Side-chain replacements in an antibody against acetylornithine aminotransferase

The target is acetylornithine aminotransferase from Candidatus Methanoperedens sp., possibly a single domain of it: MGAIAARSGLSFGRGQHASTFGGGPLACAAALASIQAIKEEKLLERSKKMGAYFMEKLSGMKRDDVVDVRGKALMIGVEIKYPCGKFVDFAREHGVLVNCTSDSVLRLVPPLVITKEQIDTVVDVLEQA

The starting antibody Fv, numbered sequentially along each chain: VH: QVQLQESGPGLVKPSETLSLTCTVSGSDVDEYSWHWVRQPPGKGLEGLGVIYSYDGTNYNSALMSRVTISKDNSKSQVSLKMSSLTAADTAVYYCARIHLRRYMDVWGQGTTVTVSS VL: DIQMTQSPSSLSASLGDRVTISCSASQGIYSKLNWYQQKPDGTVKLLIYYASSLQSGVPSRFSGSGSGTDYTLTISSLQPEDIATYYCQQTYSDLWTFGGGTKLEIK

Modelled complex:
């Protein structure tokens, strides 16, 4: 916004059909697009950090039956040694919704706003399943 | 190919602060977690602490008041600071990259630090 | 803190021998146990993770086993390049700790 603001502050002809970045509809649309892009970058960075935290906690669970933990940002897979249906049922009974979309892989797609406290709760539930 | 190179002073006086830098090539510092490990002469490996990709840290409890680990992705660096040095801190210092499965898959060559008056 | 006890502290063996190194944890660590090789020049590399999973590029003569508190690294047929000090490491707790090491020499 700074570059646009600096240019728009000196427009004598703004009320007289200024055709360049003097705060008209095009300049406003460009500013909104720039703000949205910055917001999306911050959310992406947050999702990468929270995903890394989540996967680290999953990798540290008190279980011998976790084969692999993998993912990107908040798209996480946990592969276990046995079919995951009963695992999903246990988690659901304790307030945690996870998908079992292949025989032995749990898929977690938590919301972008998930907190570390919520992650800890989910990991505790999965650890006890 | 990922390579890690530790650098810093070879000789430091007691009570001073050690500053070491691990320069990382071929890997994004923010995508991985990093471990500092040391080895006193004739002894085994001792973990000093971890900085996680999510920016959290865990330090060796015996050393936690003296150790700080930080990173700077723009410089491709992971740093160790250790205050209040004594002769017992003489060691070879290693940095290592931590894989998500909680193992260190790439190690630096190590740098020797001697603490002596 | 979890104490990791390695035995023996040093070992001499002939080329072609089967070599076994033990690592014992002060509590159960749920197979979160790695094995590292440190060459005489100080370079360190990973051999085994999750107690028994062989790292890519590591010769198949290396294997790991164990559960609970007791873990083992085995070299099925000792080669000259296996002269090194071997370390186990637990990564179960917040503080990751190493065993004391086992120095392997050729007779």

Every structure and outcome here comes from computation, and none reflects a measured affinity.

Problem: What is the expected effect of heavy-chain R102->T + light-chain K32->R on the starting design's binding?

Solution: Essentially none is expected, so the starting design remains the parent. Heavy-chain R102 forms a salt bridge and a backbone hydrogen bond with target E56, and the short threonine loses both. Light-chain R32 keeps the lysine's hydrogen bonds to the backbone of target S59 and M61 and adds one to R63. Gain and loss may cancel.

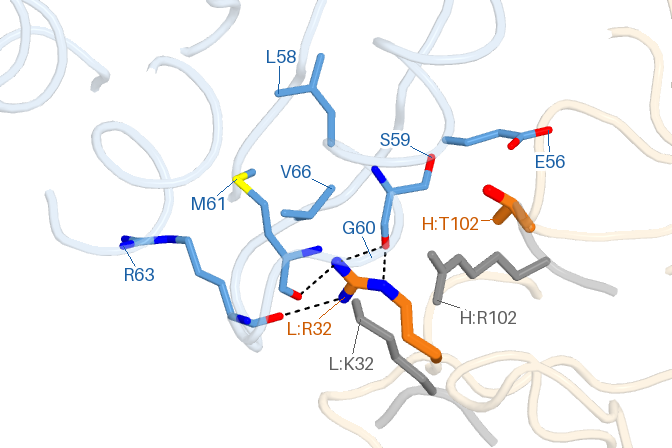
Light-chain K32->R and heavy-chain R102->T near target E56, S59, M61 and R63, with old side chains gray, new ones orange and target residues blue. These views use one predicted model apiece and draw its polar contacts as dashes; the text follows the consensus of the predictions, so the two can differ.

Problem: Does heavy-chain D30->Q + light-chain S31->D + light-chain K32->Y improve or worsen binding?

Solution: It is predicted to worsen it greatly, and the mutant cannot be placed reliably on the target. In the parent, heavy-chain D30 only grazes target K49, and light-chain S31 only grazes target D64. An aspartate could repel D64, while tyrosine may be unable to copy the backbone hydrogen bonds of light-chain K32.

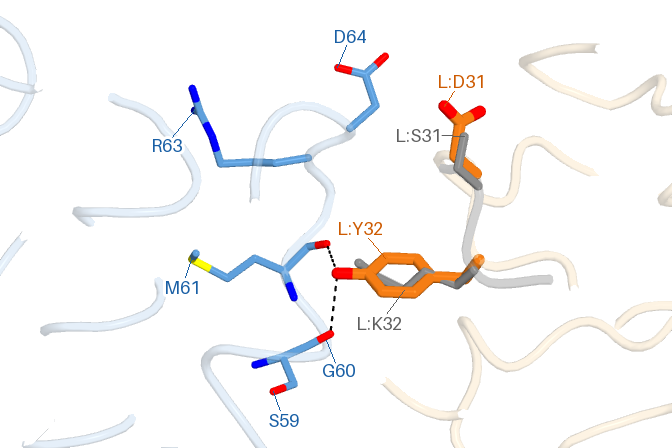
Light-chain K32->Y and S31->D near target S59, M61, R63 and D64.

Problem: Does the mutant with heavy-chain L100->V + light-chain S53->N + light-chain T91->N hold the target as well as the parent?

Solution: Yes, and better in the prediction, so it becomes the parent. In CDR-H3, the smaller valine keeps contact with target M55 and the backbone hydrogen bond to S59, trading V69 for A52. Light-chain N53 hydrogen-bonds to the backbone of target V67, where serine had no stable contact, and light-chain position 91 makes no lasting contact either way. Heavy-chain E31, Y54 and R101 gain polar links to target K48, E56 and V69, respectively. No single replacement can take the credit.

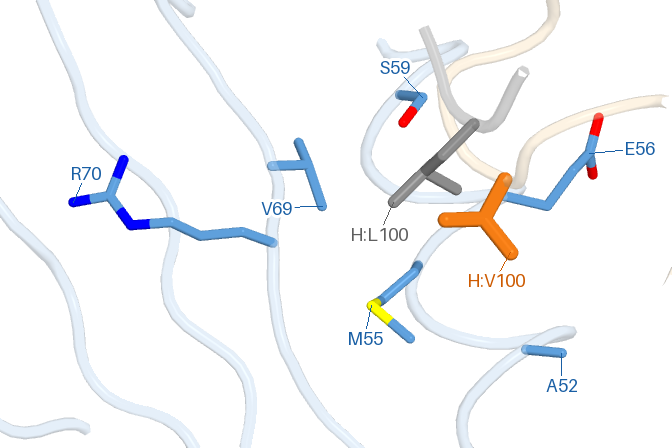
Heavy-chain L100->V near target A52, M55, S59 and V69.

Problem: Which binds more strongly, the parent or the mutant with heavy-chain Y54->F + heavy-chain R102->F + light-chain Y92->F?

Solution: The parent is predicted to. Heavy-chain F54 still lies against target A52, Y53 and E56 but lacks the hydroxyl that bonded to E56, and heavy-chain F102 cannot form a salt bridge with it. Light-chain F92 keeps contact with target K62 and adds G60. Leaving the E56 carboxylate without either polar partner may be the cost.

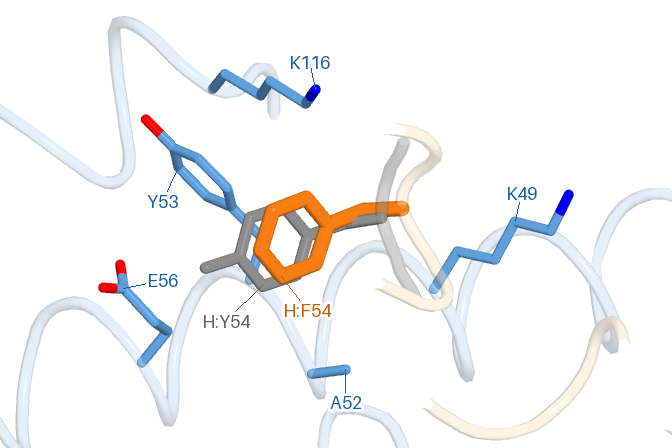
Heavy-chain Y54->F near target A52, Y53 and E56.

Problem: How is heavy-chain R102->G + light-chain Y30->R + light-chain S31->R expected to affect binding?

Solution: It is expected to diminish it sharply, with no dependable binding geometry. In the parent, light-chain Y30 rests against target K62 and R63, and light-chain S31 hydrogen-bonds to target D64. Two arginines there may be repelled by the basic pair, while glycine removes the heavy-chain salt bridge to target E56.

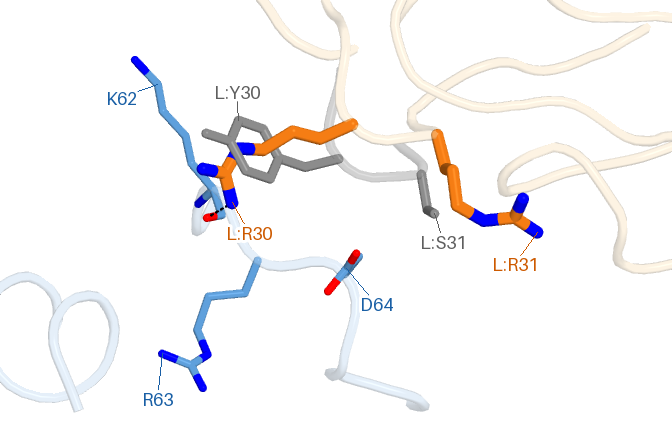
Light-chain Y30->R and S31->R near target K62, R63 and D64.

Problem: Can you tell whether heavy-chain E31->T + light-chain N53->R improves or worsens binding?

Solution: It worsens predicted binding by a wide margin. Heavy-chain T31 touches target K48 but has no charge for the former salt bridge. Light-chain R53 leans on target V67 without the asparagine's backbone hydrogen bond. Heavy-chain Y54 also loses target A52 and E56, suggesting that the disturbance spreads.

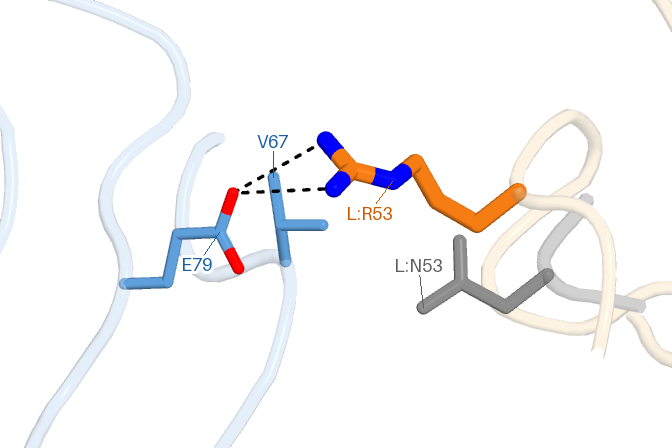
Light-chain N53->R near target V67 and E79.

Problem: Does the mutant with heavy-chain E31->L + heavy-chain Y54->F + light-chain Y49->F hold on as well as before?

Solution: No, it is modelled as holding far less well. Leucine reduces the salt bridge with target K48 to simple contact. Heavy-chain F54 leaves target A52 and E56 for K49 and M50, keeping only Y53. Light-chain position 49, in the framework, just brushes target D68 with either ring, so the heavy-chain changes seem the likelier cause.

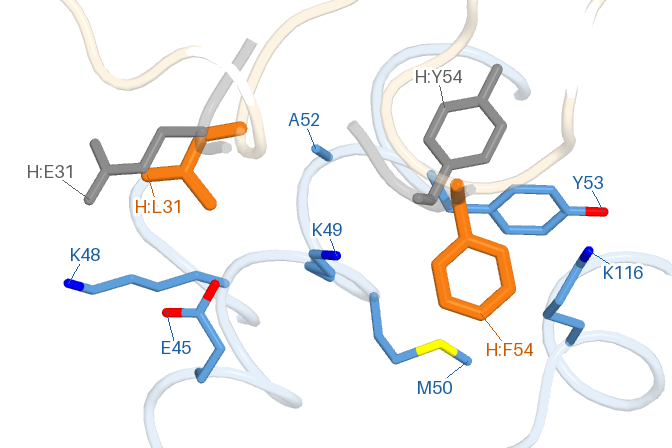
Heavy-chain Y54->F and E31->L near target K48, K49, M50 and Y53.

Problem: Rank heavy-chain R101->L + light-chain Y30->N + light-chain Y92->F against the parent: which binds more strongly?

Solution: The parent has the stronger predicted binding. Heavy-chain L101 still touches target D68 and V69, but loses the salt bridge to the first and the backbone hydrogen bond to the second. Light-chain N30 abandons target K62 and R63 for D64, while light-chain F92 stays on K62. Either the lost charge or the lost ring could matter.

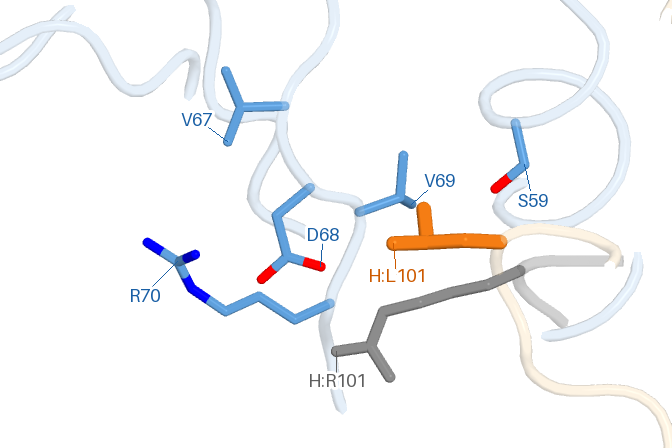
Heavy-chain R101->L near target D68, V69 and R70.

Problem: What is the expected effect of heavy-chain V100->N + light-chain Y30->N + light-chain N53->S?

Solution: Binding is expected to fall steeply, and no trustworthy complex emerges. Heavy-chain V100 sits against the nonpolar target A52 and M55, where a polar amide probably fits poorly. The light chain also gives up the ring beside target K62 and R63 and the amide that bonds to target V67.

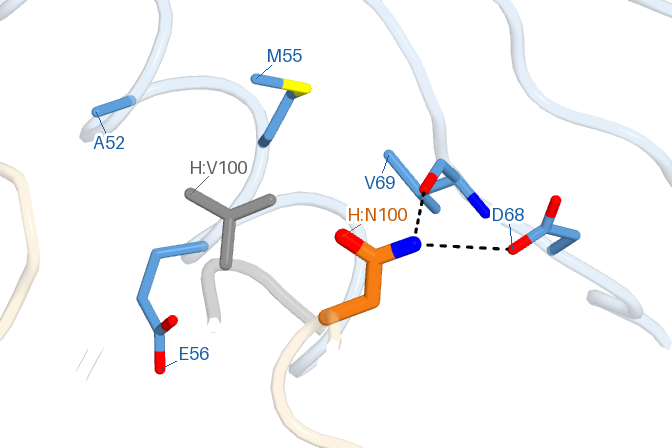
Heavy-chain V100->N near target A52, M55 and V69.

Problem: Does light-chain Y30->N + light-chain N53->D improve or worsen binding?

Solution: It worsens it severely in the model, leaving the antibody's position uncertain. Aspartate resembles asparagine in shape, but its side chain cannot donate a hydrogen bond to the backbone of target V67, and it brings negative charge near target D68. An earlier mutant with light-chain N30 still docks, so the aspartate may add to the damage.

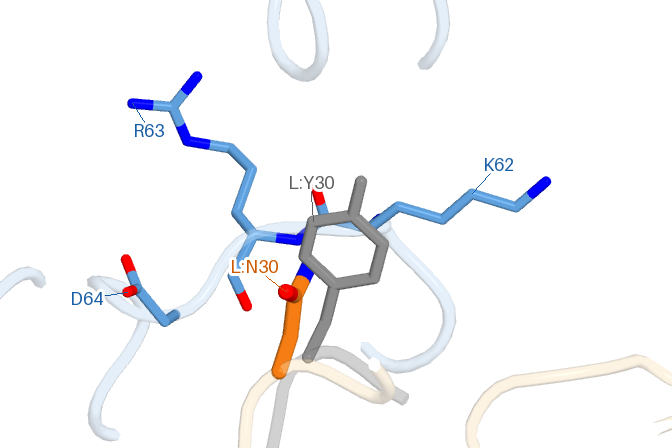
Light-chain Y30->N near target K62, R63 and D64.

Problem: Does the mutant with heavy-chain S53->F + heavy-chain R102->G + light-chain Y50->I keep as good a hold as the parent?

Solution: No, its predicted hold is much weaker, with no credible placement. Heavy-chain S53 lightly touches target K49 and A52, and a ring may crowd that helix. Glycine removes the salt bridge to target E56. Isoleucine removes the ring of light-chain Y50, which covers target S59, V67 and D68 and hydrogen-bonds to S59.

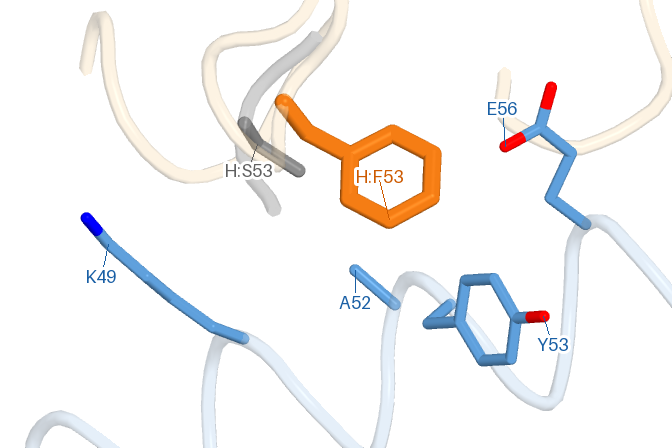
Heavy-chain S53->F near target K49, A52, Y53 and E56.

Problem: Which binds more strongly, the mutant with heavy-chain V100->A + light-chain Y30->Q + light-chain Y50->H, or the parent?

Solution: The parent, by a large predicted margin. Heavy-chain A100 keeps the backbone hydrogen bond to target S59 but no longer reaches A52 or M55. Light-chain Q30 swaps the ring's broad contact for a hydrogen bond to the backbone of target R63, and light-chain H50 finds no lasting partner. The antibody shifts, plausibly because three nonpolar surfaces shrink together.

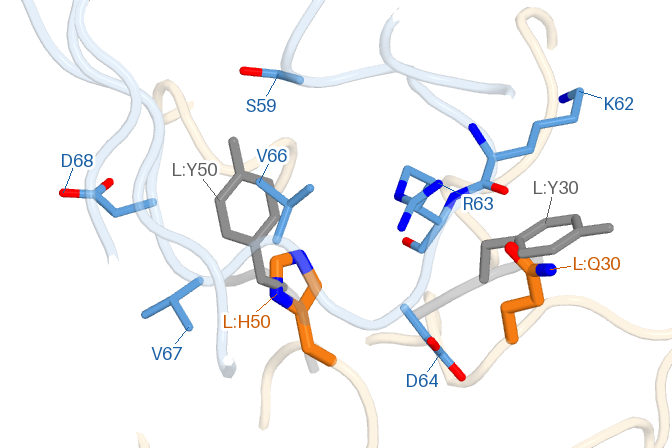
Light-chain Y30->Q and Y50->H near target S59, K62, R63, V67 and D68.

Problem: What should heavy-chain V100->L + light-chain Y30->S + light-chain N53->S do to binding?

Solution: It is expected to diminish it greatly, and the docking becomes unreliable. Two replacements restore starting residues, so this mutant differs from the starting design only by light-chain S30 and N91. Since N91 is tolerated in the parent, suspicion falls on losing the ring against target K62 and R63.

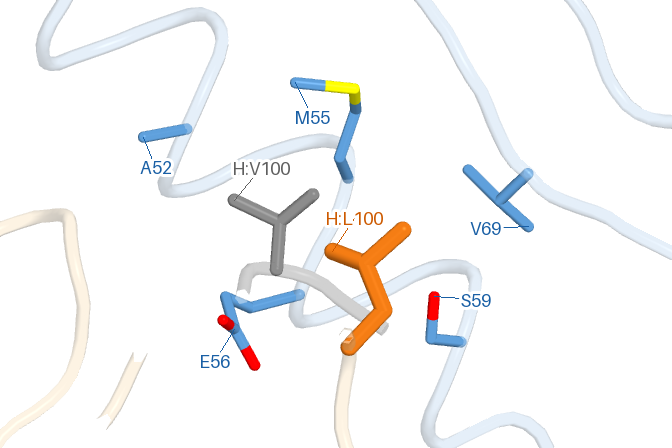
Heavy-chain V100->L near target A52, M55, S59 and V69.

Problem: Can you tell whether heavy-chain S53->A + light-chain Y50->W improves or worsens binding?

Solution: It improves predicted binding, and this mutant becomes the parent. Heavy-chain A53 makes a backbone hydrogen bond to target K49, which serine only skimmed. Light-chain W50 gives up target S59 and D68 to lie on V66 and V67, a nonpolar pair that plausibly suits the larger ring. Heavy-chain Y52 regains target E56, and heavy-chain D55 settles against target K49. The gain comes despite losing the heavy-chain E31 salt bridge and Y54 hydrogen bond, so neither seems essential.

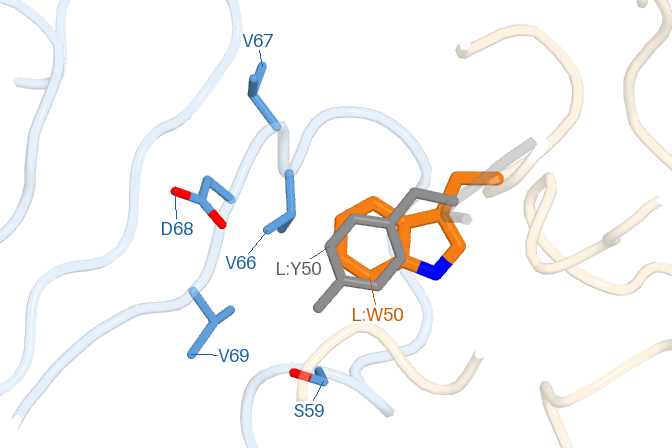
Light-chain Y50->W near target S59, V66, V67 and D68.

Problem: Does the mutant with heavy-chain Y54->M + heavy-chain D55->R + light-chain Y92->F hold on as well as the parent?

Solution: No, it is predicted to hold less well. Heavy-chain M54 slides from target A52 and E56 toward M50 and K116. The charge reversal at heavy-chain position 55 trades a salt bridge with target K49 for one with E56, while light-chain F92 stays on target K62. Heavy-chain Y52 and A53 also lose contacts, suggesting that CDR-H2 sits less well on the helix.

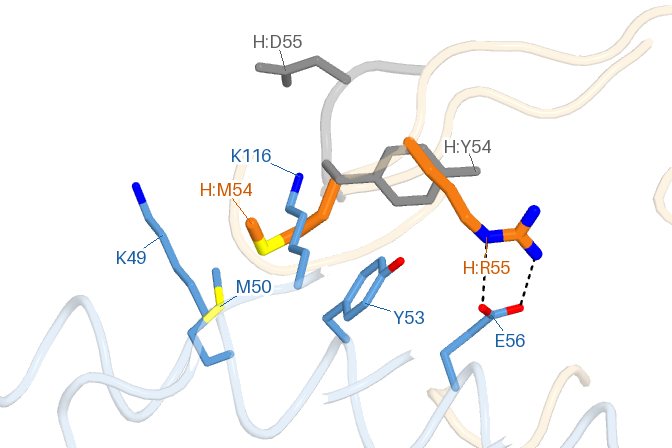
Heavy-chain Y54->M and D55->R near target K49, M50, E56 and K116, with the old binder laid onto the new pose.

Problem: Rank heavy-chain A53->S + heavy-chain D55->T + heavy-chain R101->S against the parent: which binds more strongly?

Solution: The parent does, by prediction. Heavy-chain S53 keeps the backbone hydrogen bond to target K49, so that bond does not require alanine. Heavy-chain T55 loses the salt bridge to K49, and heavy-chain S101 exchanges the one to target D68 for a hydrogen bond to the V69 backbone. These losses probably outweigh the return of the heavy-chain E31 bridge to target K48.

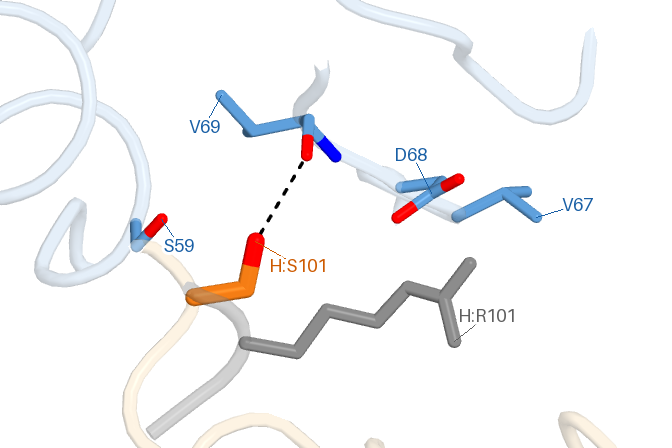
Heavy-chain R101->S near target V67, D68 and V69.

Problem: What is the expected effect of heavy-chain D30->H + heavy-chain Y54->W + heavy-chain V100->W?

Solution: No real change is expected, and the parent stays. Heavy-chain H30 sheds both a salt bridge to target K49 and a likely repulsion from E45. Heavy-chain W54 keeps target A52, Y53 and E56, trading K49 for K116. Heavy-chain W100 retains target M55, V69 and S59, adding R70 and a hydrogen bond to the V69 backbone. Losses by heavy-chain Y52, A53 and D55 may offset these additions.

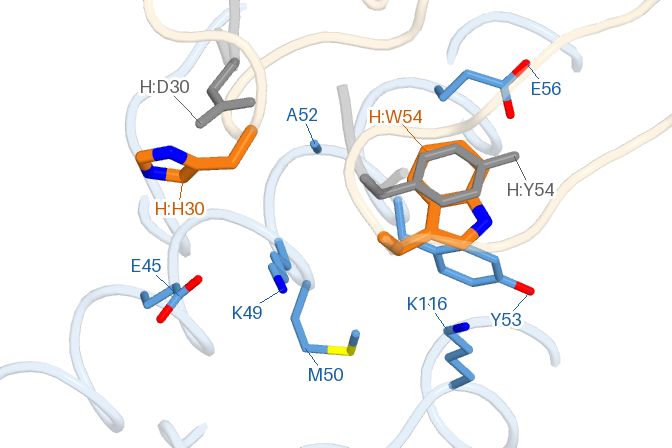
Heavy-chain Y54->W and D30->H near target E45, K49, A52, Y53, E56 and K116.

The best design overall carries heavy-chain S53->A + L100->V and light-chain Y50->W + S53->N + T91->N. It is predicted to bind far better than the start, with moderate confidence in the modelled interface: VH: QVQLQESGPGLVKPSETLSLTCTVSGSDVDEYSWHWVRQPPGKGLEGLGVIYAYDGTNYNSALMSRVTISKDNSKSQVSLKMSSLTAADTAVYYCARIHVRRYMDVWGQGTTVTVSS VL: DIQMTQSPSSLSASLGDRVTISCSASQGIYSKLNWYQQKPDGTVKLLIYWASNLQSGVPSRFSGSGSGTDYTLTISSLQPEDIATYYCQQNYSDLWTFGGGTKLEIK

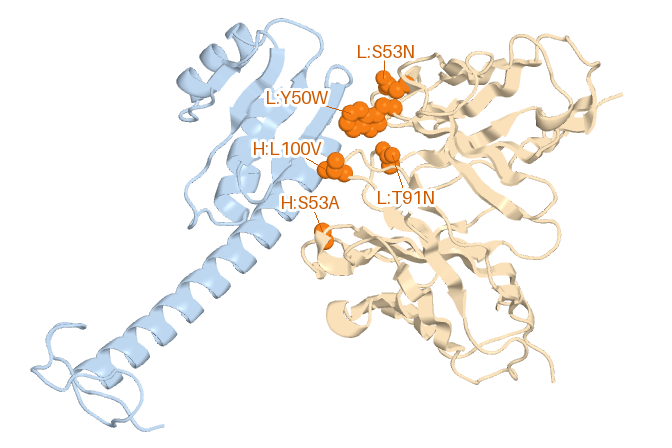
The final complex, with the target pale blue, the binder pale orange and side chains that differ from the start as orange spheres.

Although no replacement is tested alone, the predictions favor a consistent pattern. Along the target helix, they favor tyrosine or tryptophan at heavy-chain 54 against A52, Y53 and E56, a small residue at heavy-chain 53, and aspartate at heavy-chain 55 for K49. In CDR-H3, they favor a hydrophobic side chain larger than alanine at 100, beside target M55 and V69, and arginine at 101 for target D68. Arginine at heavy-chain 102 suits target E56, though one mutant does as well with threonine.

On the light chain, they favor tyrosines at 30 and 92 beside target K62, lysine or arginine at 32 for the target backbone from S59 to R63, and tryptophan at 50 over target V66 and V67. Asparagine at 53 also belongs, although its bond to V67 is not evident in the final model. The predictions argue against shrinking the light-chain rings at 30 and 50, putting a charge at light-chain 53, and stripping away the partners of target K49 and D68. Every mutant that replaces light-chain Y30 fares worse.